# Antibody Fv replacements at an acidic surface of archaeal P-II

A loop arginine stands out as the only basic residue at this site on the archaeal nitrogen regulatory protein P-II, where helical surface mixes acidic and aliphatic side chains. All structures and binding outcomes here are computed, not measured.

Target sequence: MQEVIAIIRVNKMQSTKEALSEKGFYAMSAARALGRGKQRGLQYELKPEAPESLGYEGSGYMKYVPKRVLWITVRDDQLEAVVETIINANQTRKIGDGKIFVCPVENAIRVRTGEEGDAAII

Starting Fv: VH: QVQLQQSGPRLVRPSQTLSLTCAISGDSISSPVLDWSWIRQSPSRGLEWLGRTNAGGNPRNDYAVSVKSRITVNPDTSRNQFTLQLNSVTPEDTALYYCARYRILFKPFDIWGQGTLVTVSS VL: QSALTQPASVSGSPGQSITISCTGTSSDSGRENYVSWYQQHPDKAPKVLLYEATKRASGVSSRFSGSKSGNTASLTISGLQAEDQADYHCSSLLNKYTLVFGGGTKLTVL

The predicted pose of the binder on its target:
């Protein structure tokens, strides 16, 4: 049992969801996030009085870029299909394509029923 | 029903280039979650990983230090196959050569070609 | 020289359990659970038995089990059978991009 966590572009979220649905993967969670890396942030997000402690490089604007976090827990036999689907939906081979983290999950428990393991993630 | 079928000459003269081909059926060389490797076996050295290619991701090849200066592994996506080229061979390159599929996320070589015994001799 | 050390040979009688070790160089405690084990009969290509140190490949008998402690992985074969007589190889990442095999272990069933 594995947790797949993808940090992807905002404009790729819908197509990623559609591609995962076409492969039969419907159960997933999503959130908004700000990513920080070599891709510089949008200048208009800065206010004139923004403090230097917000991670500025001394250029007067933030380095954060809007992203989407998608996470889905899968069986081991589903892992490659999910990872392949996310890569194919998001890869442009340019900076900002995102990252995928694959984390082992020891157990899952459905709160309503007490079901455990793979039965809890369906 | 994934199969790897090897082809190429079984006798190569010293100083020439050893060239082998691995044809893939039942799978795609372009998958971003698979690598394609060459591995050789001799009584004195056992199994020796030589190098790999990933045609589905960043066009990236990785080679064992022992052969890095002489080896090239090339994908051919149009023919769904990949090749080994080993330059300037010596009798020490006499071995049983295998191609193998590598699962990037689980890291085993789970599908192997039939093997090609290559003799380097005058 | 291989960075993974295996015993050259091991033997056991039918019905016994045997264990084959695979020890990496210990400079890096961050070696992940990416040890794989292969069975190879004479004149055949290797066949994957275990991956991620402990997980059985599809169709592999539960008589084959794996463990890892520190820089040593172990393959255990319980209920030894005549057809288990083969060579056994381990593999691991040498670094993120390169791979290494152990020297191999010849198992003799007495």
């Amino acid at each position: 049992m594995q947790e797949v966590i993808a940090i992807i572009r905002v404009n790729k979220m819908q197509s990623t969801k559609e591609a995962l649905s076409e492969k039969g993967f419907y159960a997933m969670s999503a959130a908004r996030a700000l990513g920080r890396g070599k891709q510089r942030g949008l200048q208009y997000e800065l206010k004139p009085e923004a403090p230097e402690s917000l991670g500025y490089e001394g250029s007067g604007y933030m380095k954060y870029v809007p992203k989407r976090v998608l996470w889905i827990t899968v069986r081991d036999d589903q892992l490659e299909a999910v990872v392949e689907t996310i890569i194919n939906a998001n890869q442009t081979r340019k900076i900002g394509d995102g990252k995928i983290f694959v984390c082992p999950v020891e157990n899952a428990i459905r709160v309503r029923t007490g079901e455990e393991g793979d039965a809890a993630i369906i | 029903q994934v199969q790897l079928q090897q082809s190429g000459p079984r006798l190569v003269r010293p100083s020439q280039t050893l060239s082998l081909t691995c044809a893939i059926s039942g799978d795609s060389i372009s998958s971003p979650v698979l690598d394609w490797s060459w591995i050789r076996q001799s009584p004195s050295r056992g199994l020796e990983w030589l190098g790999r290619t990933n045609a589905g991701g960043n066009p990236r090849n990785d080679y064992a230090v022992s052969v890095k200066s002489r080896i090239t592994v090339n994908p051919d996506t149009s023919r769904n196959q990949f090749t080994l080229q080993l330059n300037s061979v010596t009798p020490e390159d006499t071995a049983l050569y295998y191609c193998a599929r590598y699962r990037i996320l689980f890291k085993p070589f789970d599908i192997w070609g039939q093997g090609t015994l290559v003799t380097v001799s005058s | 020289q291989s960075a993974l050390t295996q015993p050259a040979s091991v033997s056991g009688s039918p019905g016994q359990s045997i264990t084959i070790s695979c020890t990496g160089t210990s400079s890096d405690s961050g070696r992940e659970n990416y040890v794989s084990w292969y069975q190879q009969h004479p004149d055949k290509a290797p066949k994957v038995l275990l991956y991620e140190a402990t997980k059985r490949a599809s169709g592999v008998s539960s008589r084959f089990s794996g463990s890892k402690s520190g820089n040593t992985a172990s393959l255990t074969i319980s209920g030894l059978q005549a057809e288990d007589q083969a060579d056994y190889h381990c593999s691991s990442l040498l670094n993120k991009y390169t791979l290494v095999f152990g020297g191999g272990t010849k198992l003799t069933v007495l």

Numbering is sequential within each chain. Binder residues carry the prefix VH or VL, and unprefixed residues belong to the target.

## CDR-H1 and the other starting contacts

The first mutant, VH S31R, replaces a CDR-H1 serine that hydrogen-bonds to E84. Predicted binding is improved, and the mutant becomes the current lead. The arginine lies against E84 and forms a salt bridge with it, suggesting that a complementary charge suits this surface better than a hydroxyl.

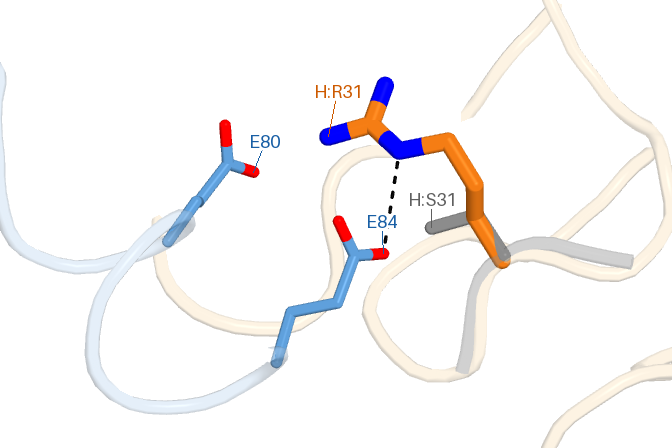
VH S31R is shown near E80 and E84, with the old side chain gray, the new one orange and target residues blue. Here and below, any dashes link polar atoms that lie close in one sampled model; the discussion ignores those that don't recur across predictions.

The next mutant combines VH G57D, VH L105R and VL K55D. In the current lead, the glycine backbone hydrogen-bonds to R93, the leucine rests on L79, E80 and V83, and the lysine pairs with D76. The mutant ranks far worse. No reliable binding mode emerges; a charge on the hydrophobic patch or an acid facing D76 could contribute, but neither is isolated.

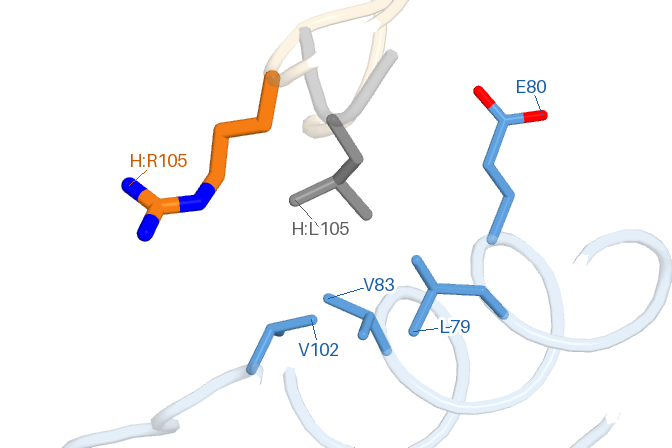
VH L105R is laid onto the earlier design's pose beside L79, E80, V83 and V102.

VH V33I enlarges a CDR-H1 valine that touches E80, V83 and E84. Predicted binding is essentially unchanged, so valine stays. Isoleucine contacts both glutamates but not V83, and its extra carbon apparently brings no net benefit.

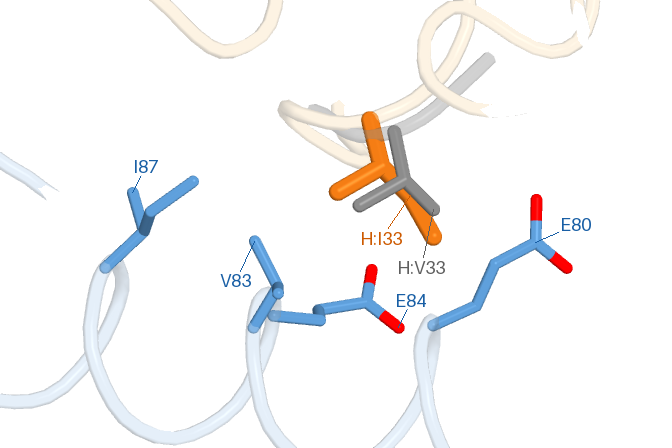
VH V33I is shown with E80, V83, E84 and I87.

VH V33H puts an imidazole in place of the same valine. Predicted affinity is much lower. The complex has no dependable geometry, possibly because a polar ring fits poorly where both aliphatic side chains are accepted.

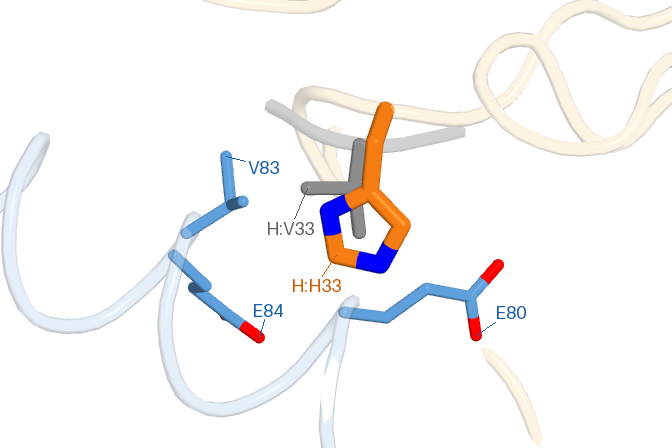
VH V33H is shown with E80, V83 and E84.

## The periphery of the paratope

VL N95S shortens a CDR-L3 residue with no consistent target contact. The mutant ranks about the same and is not retained. Serine also makes no lasting contact, which probably explains the neutral result.

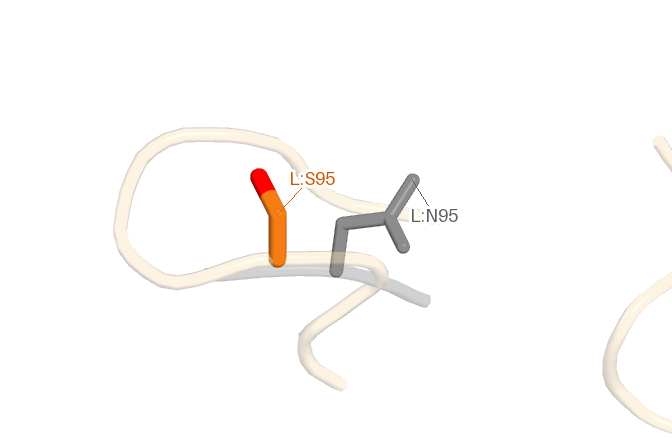
VL N95S is shown with no target residue near enough to draw.

VH D35T, VH P108Y and VL S29V together alter CDR-H1, CDR-H3 and CDR-L1 at positions without stable target contacts. The mutant ranks better, and all three replacements enter the current lead. None of the new residues engages the target consistently, so contacts do not explain the gain. Altered loop shape or reduced negative charge may help, but no single replacement can be credited.

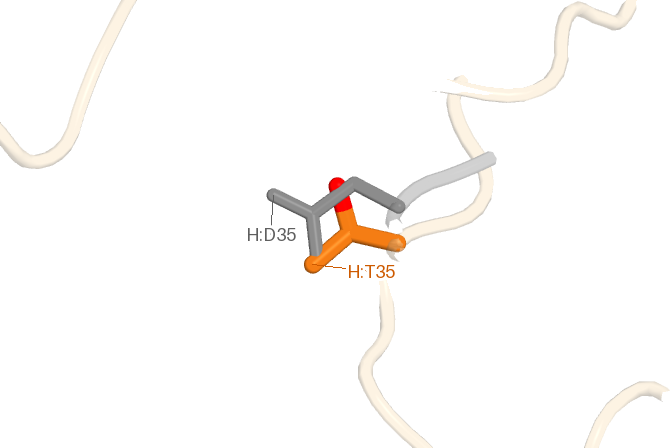
VH D35T is shown with no target residue in drawing range.

## CDR-H1, CDR-H2 and CDR-H3 along the target face

VH R31A, VH F106K and VL E32M replace, respectively, the arginine paired with E84, a CDR-H3 phenylalanine lying on L79 and E80, and a CDR-L1 glutamate with no regular partner. Predicted binding is sharply reduced. Alanine only grazes E84, lysine touches E80 but not L79, and methionine finds no partner; VH V33 also loses E84. The lost salt bridge and hydrophobic packing are both plausible causes.

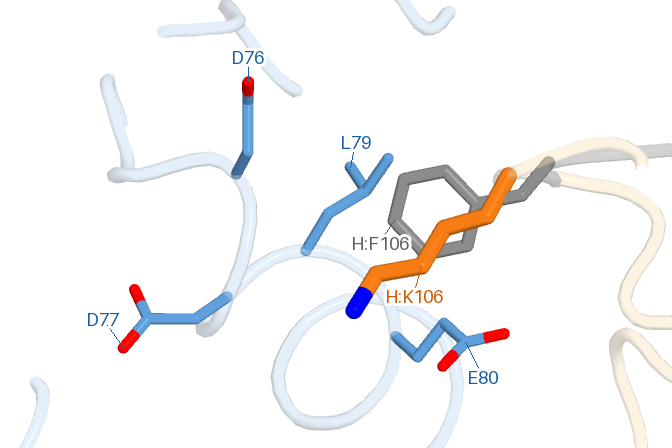
VH F106K is shown with D76, D77, L79 and E80.

VH P59D changes a CDR-H2 proline in marginal contact with R93. Predicted binding is about unchanged, and proline stays. The backbone of VH A55 gains a hydrogen bond to R93, but the aspartate itself only brushes that arginine, apparently too poorly placed for a salt bridge.

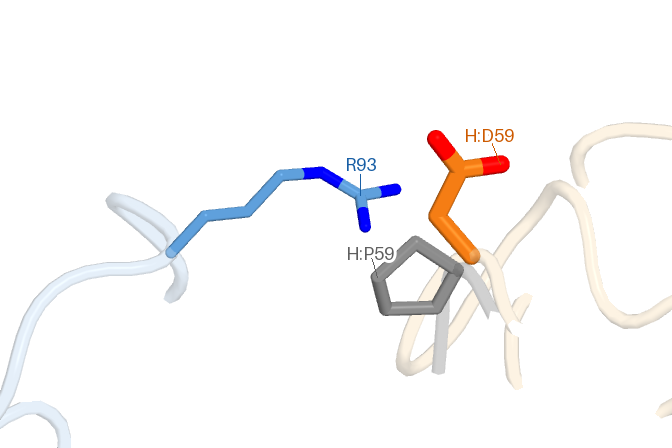
VH P59D is shown with R93.

VH R31Y exchanges the arginine paired with E84 for a neutral aromatic residue. The mutant ranks far worse. Tyrosine still lies against E84 but cannot form the salt bridge, suggesting that charge matters more than bulk here.

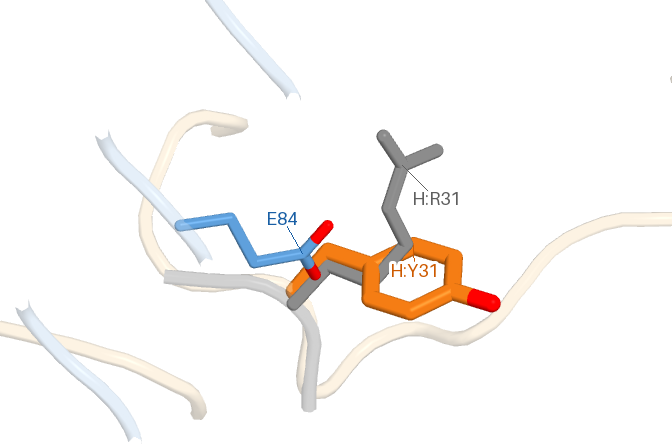
VH R31Y is shown with E84.

VH L105Y enlarges the CDR-H3 leucine that covers L79, E80 and V83. The replacement is predicted to weaken binding. Tyrosine keeps L79 and V83 and trades E80 for V102, while VH F106 gains contact with D76. Despite its reach, the polar-tipped ring probably fits this patch less well than leucine.

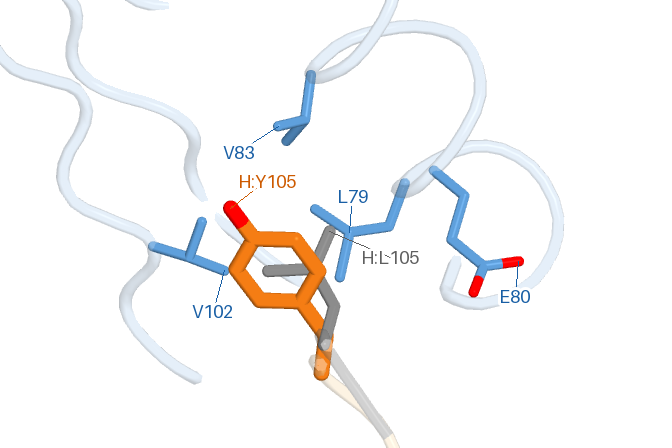
VH L105Y is shown with L79, E80, V83 and V102.

VH R103P replaces the CDR-H3 arginine that forms a salt bridge with E80. Predicted affinity is lower. Proline scarcely reaches E80, VH V33 loses V83, and VH F106 loses L79. VH R31 gains a salt bridge to E80, but this apparently cannot offset the missing charge and disturbed packing.

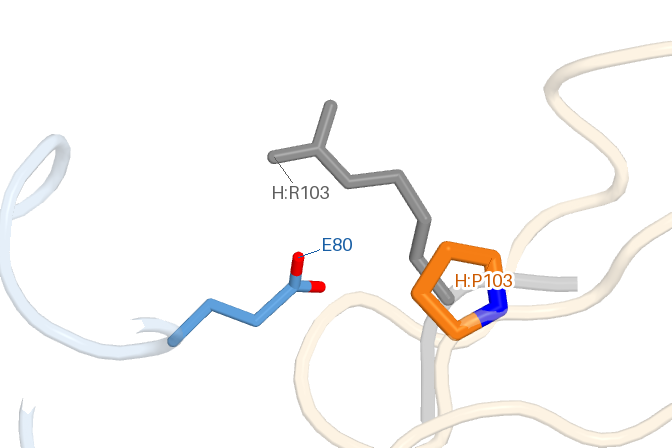
VH R103P is shown with E80.

VH R31H, VH P59W and VH L105N jointly change the arginine at E84, the proline bordering R93 and the leucine on the hydrophobic patch. Predicted binding is greatly reduced. The Fv cannot be placed reliably on the target; losses of positive charge and hydrophobic surface are plausible reasons, although the three effects cannot be separated.

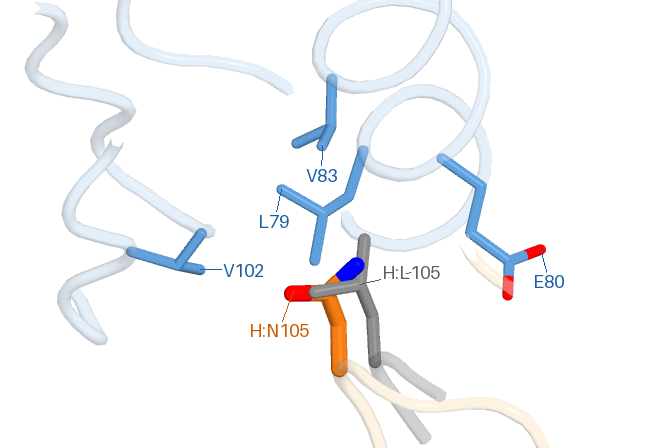
VH L105N is shown with L79, E80, V83 and V102.

## CDR-H2 at the R93 loop and CDR-H1 at the glutamates

VH N54F replaces a CDR-H2 asparagine that has no persistent target contact. The mutant ranks better and becomes the current lead. Phenylalanine has no persistent contact either, but VH R31 adds a salt bridge to E80 and VH N58 hydrogen-bonds to the R93 backbone. Meanwhile, VH R31 loses its packing against E84 while keeping that salt bridge, VH V33 loses V83, and VH G56 loses a backbone hydrogen bond to R93. The benefit is probably indirect, through a shift of the loops.

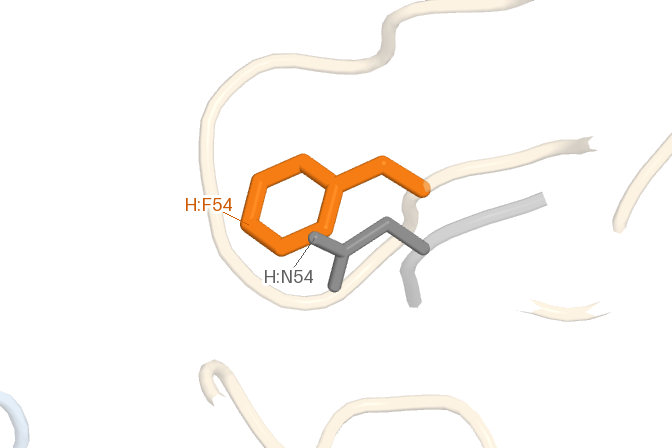
VH N54F is shown with no target residue close enough to include.

VH R31Y is tested again on this background, where the arginine bridges to both E80 and E84. Predicted binding is reduced. Tyrosine rests on E84 and VH V33 regains V83, but this packing appears to be a poor substitute for the salt bridges.

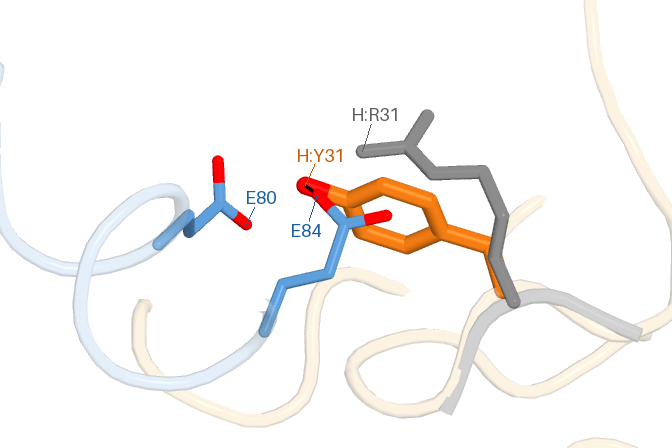
VH R31Y is shown with E80 and E84.

VH G57S adds a side chain to the glycine whose backbone hydrogen-bonds to R93. The mutant ranks worse. Serine touches R93 without that bond, and the hydrogen bonds from VH G56 to Q91 and VH N58 to R93 disappear. VH R31 regains packing against E84 but loses its E80 salt bridge. Glycine may permit a backbone shape on which this network depends.

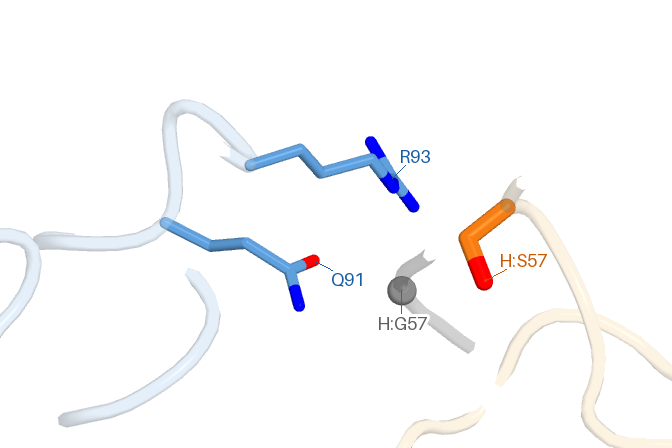
VH G57S is shown with Q91 and R93.

## The assembled interface

The best design carries VH S31R, VH D35T, VH N54F, VH P108Y and VL S29V. It ranks far better than the starting Fv, and its interface is predicted with confidence.

Final Fv: VH: QVQLQQSGPRLVRPSQTLSLTCAISGDSISRPVLTWSWIRQSPSRGLEWLGRTFAGGNPRNDYAVSVKSRITVNPDTSRNQFTLQLNSVTPEDTALYYCARYRILFKYFDIWGQGTLVTVSS VL: QSALTQPASVSGSPGQSITISCTGTSSDVGRENYVSWYQQHPDKAPKVLLYEATKRASGVSSRFSGSKSGNTASLTISGLQAEDQADYHCSSLLNKYTLVFGGGTKLTVL

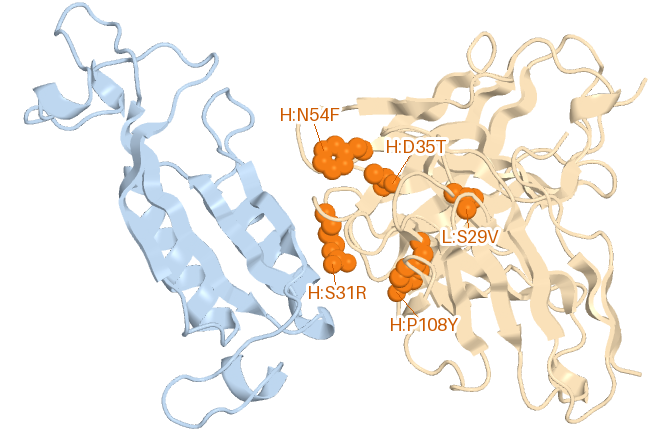
The final complex is shown with the target pale blue, the binder pale orange and side chains that differ from the start as orange spheres.

The predictions favor positive charge against the helical glutamates, with VH R31 pairing with E80 and E84 and VH R103 with E80. They favor hydrophobic packing alongside: VH L105 on L79 and V83, VH F106 on L79 and E80, VH P32 on E84 and I87, and valine or isoleucine at VH 33. At the target loop, they favor backbone hydrogen bonds from VH G56 to Q91 and VH G57 to R93, supported by VH N58. Positions without direct contacts can also improve predicted binding.

The predictions argue against tyrosine at VH 31 or VH 105, histidine at VH 33, serine at VH 57 and proline at VH 103. Charged or polar residues at VH 105 and VH 106 also look unfavorable, although that evidence comes from combined replacements.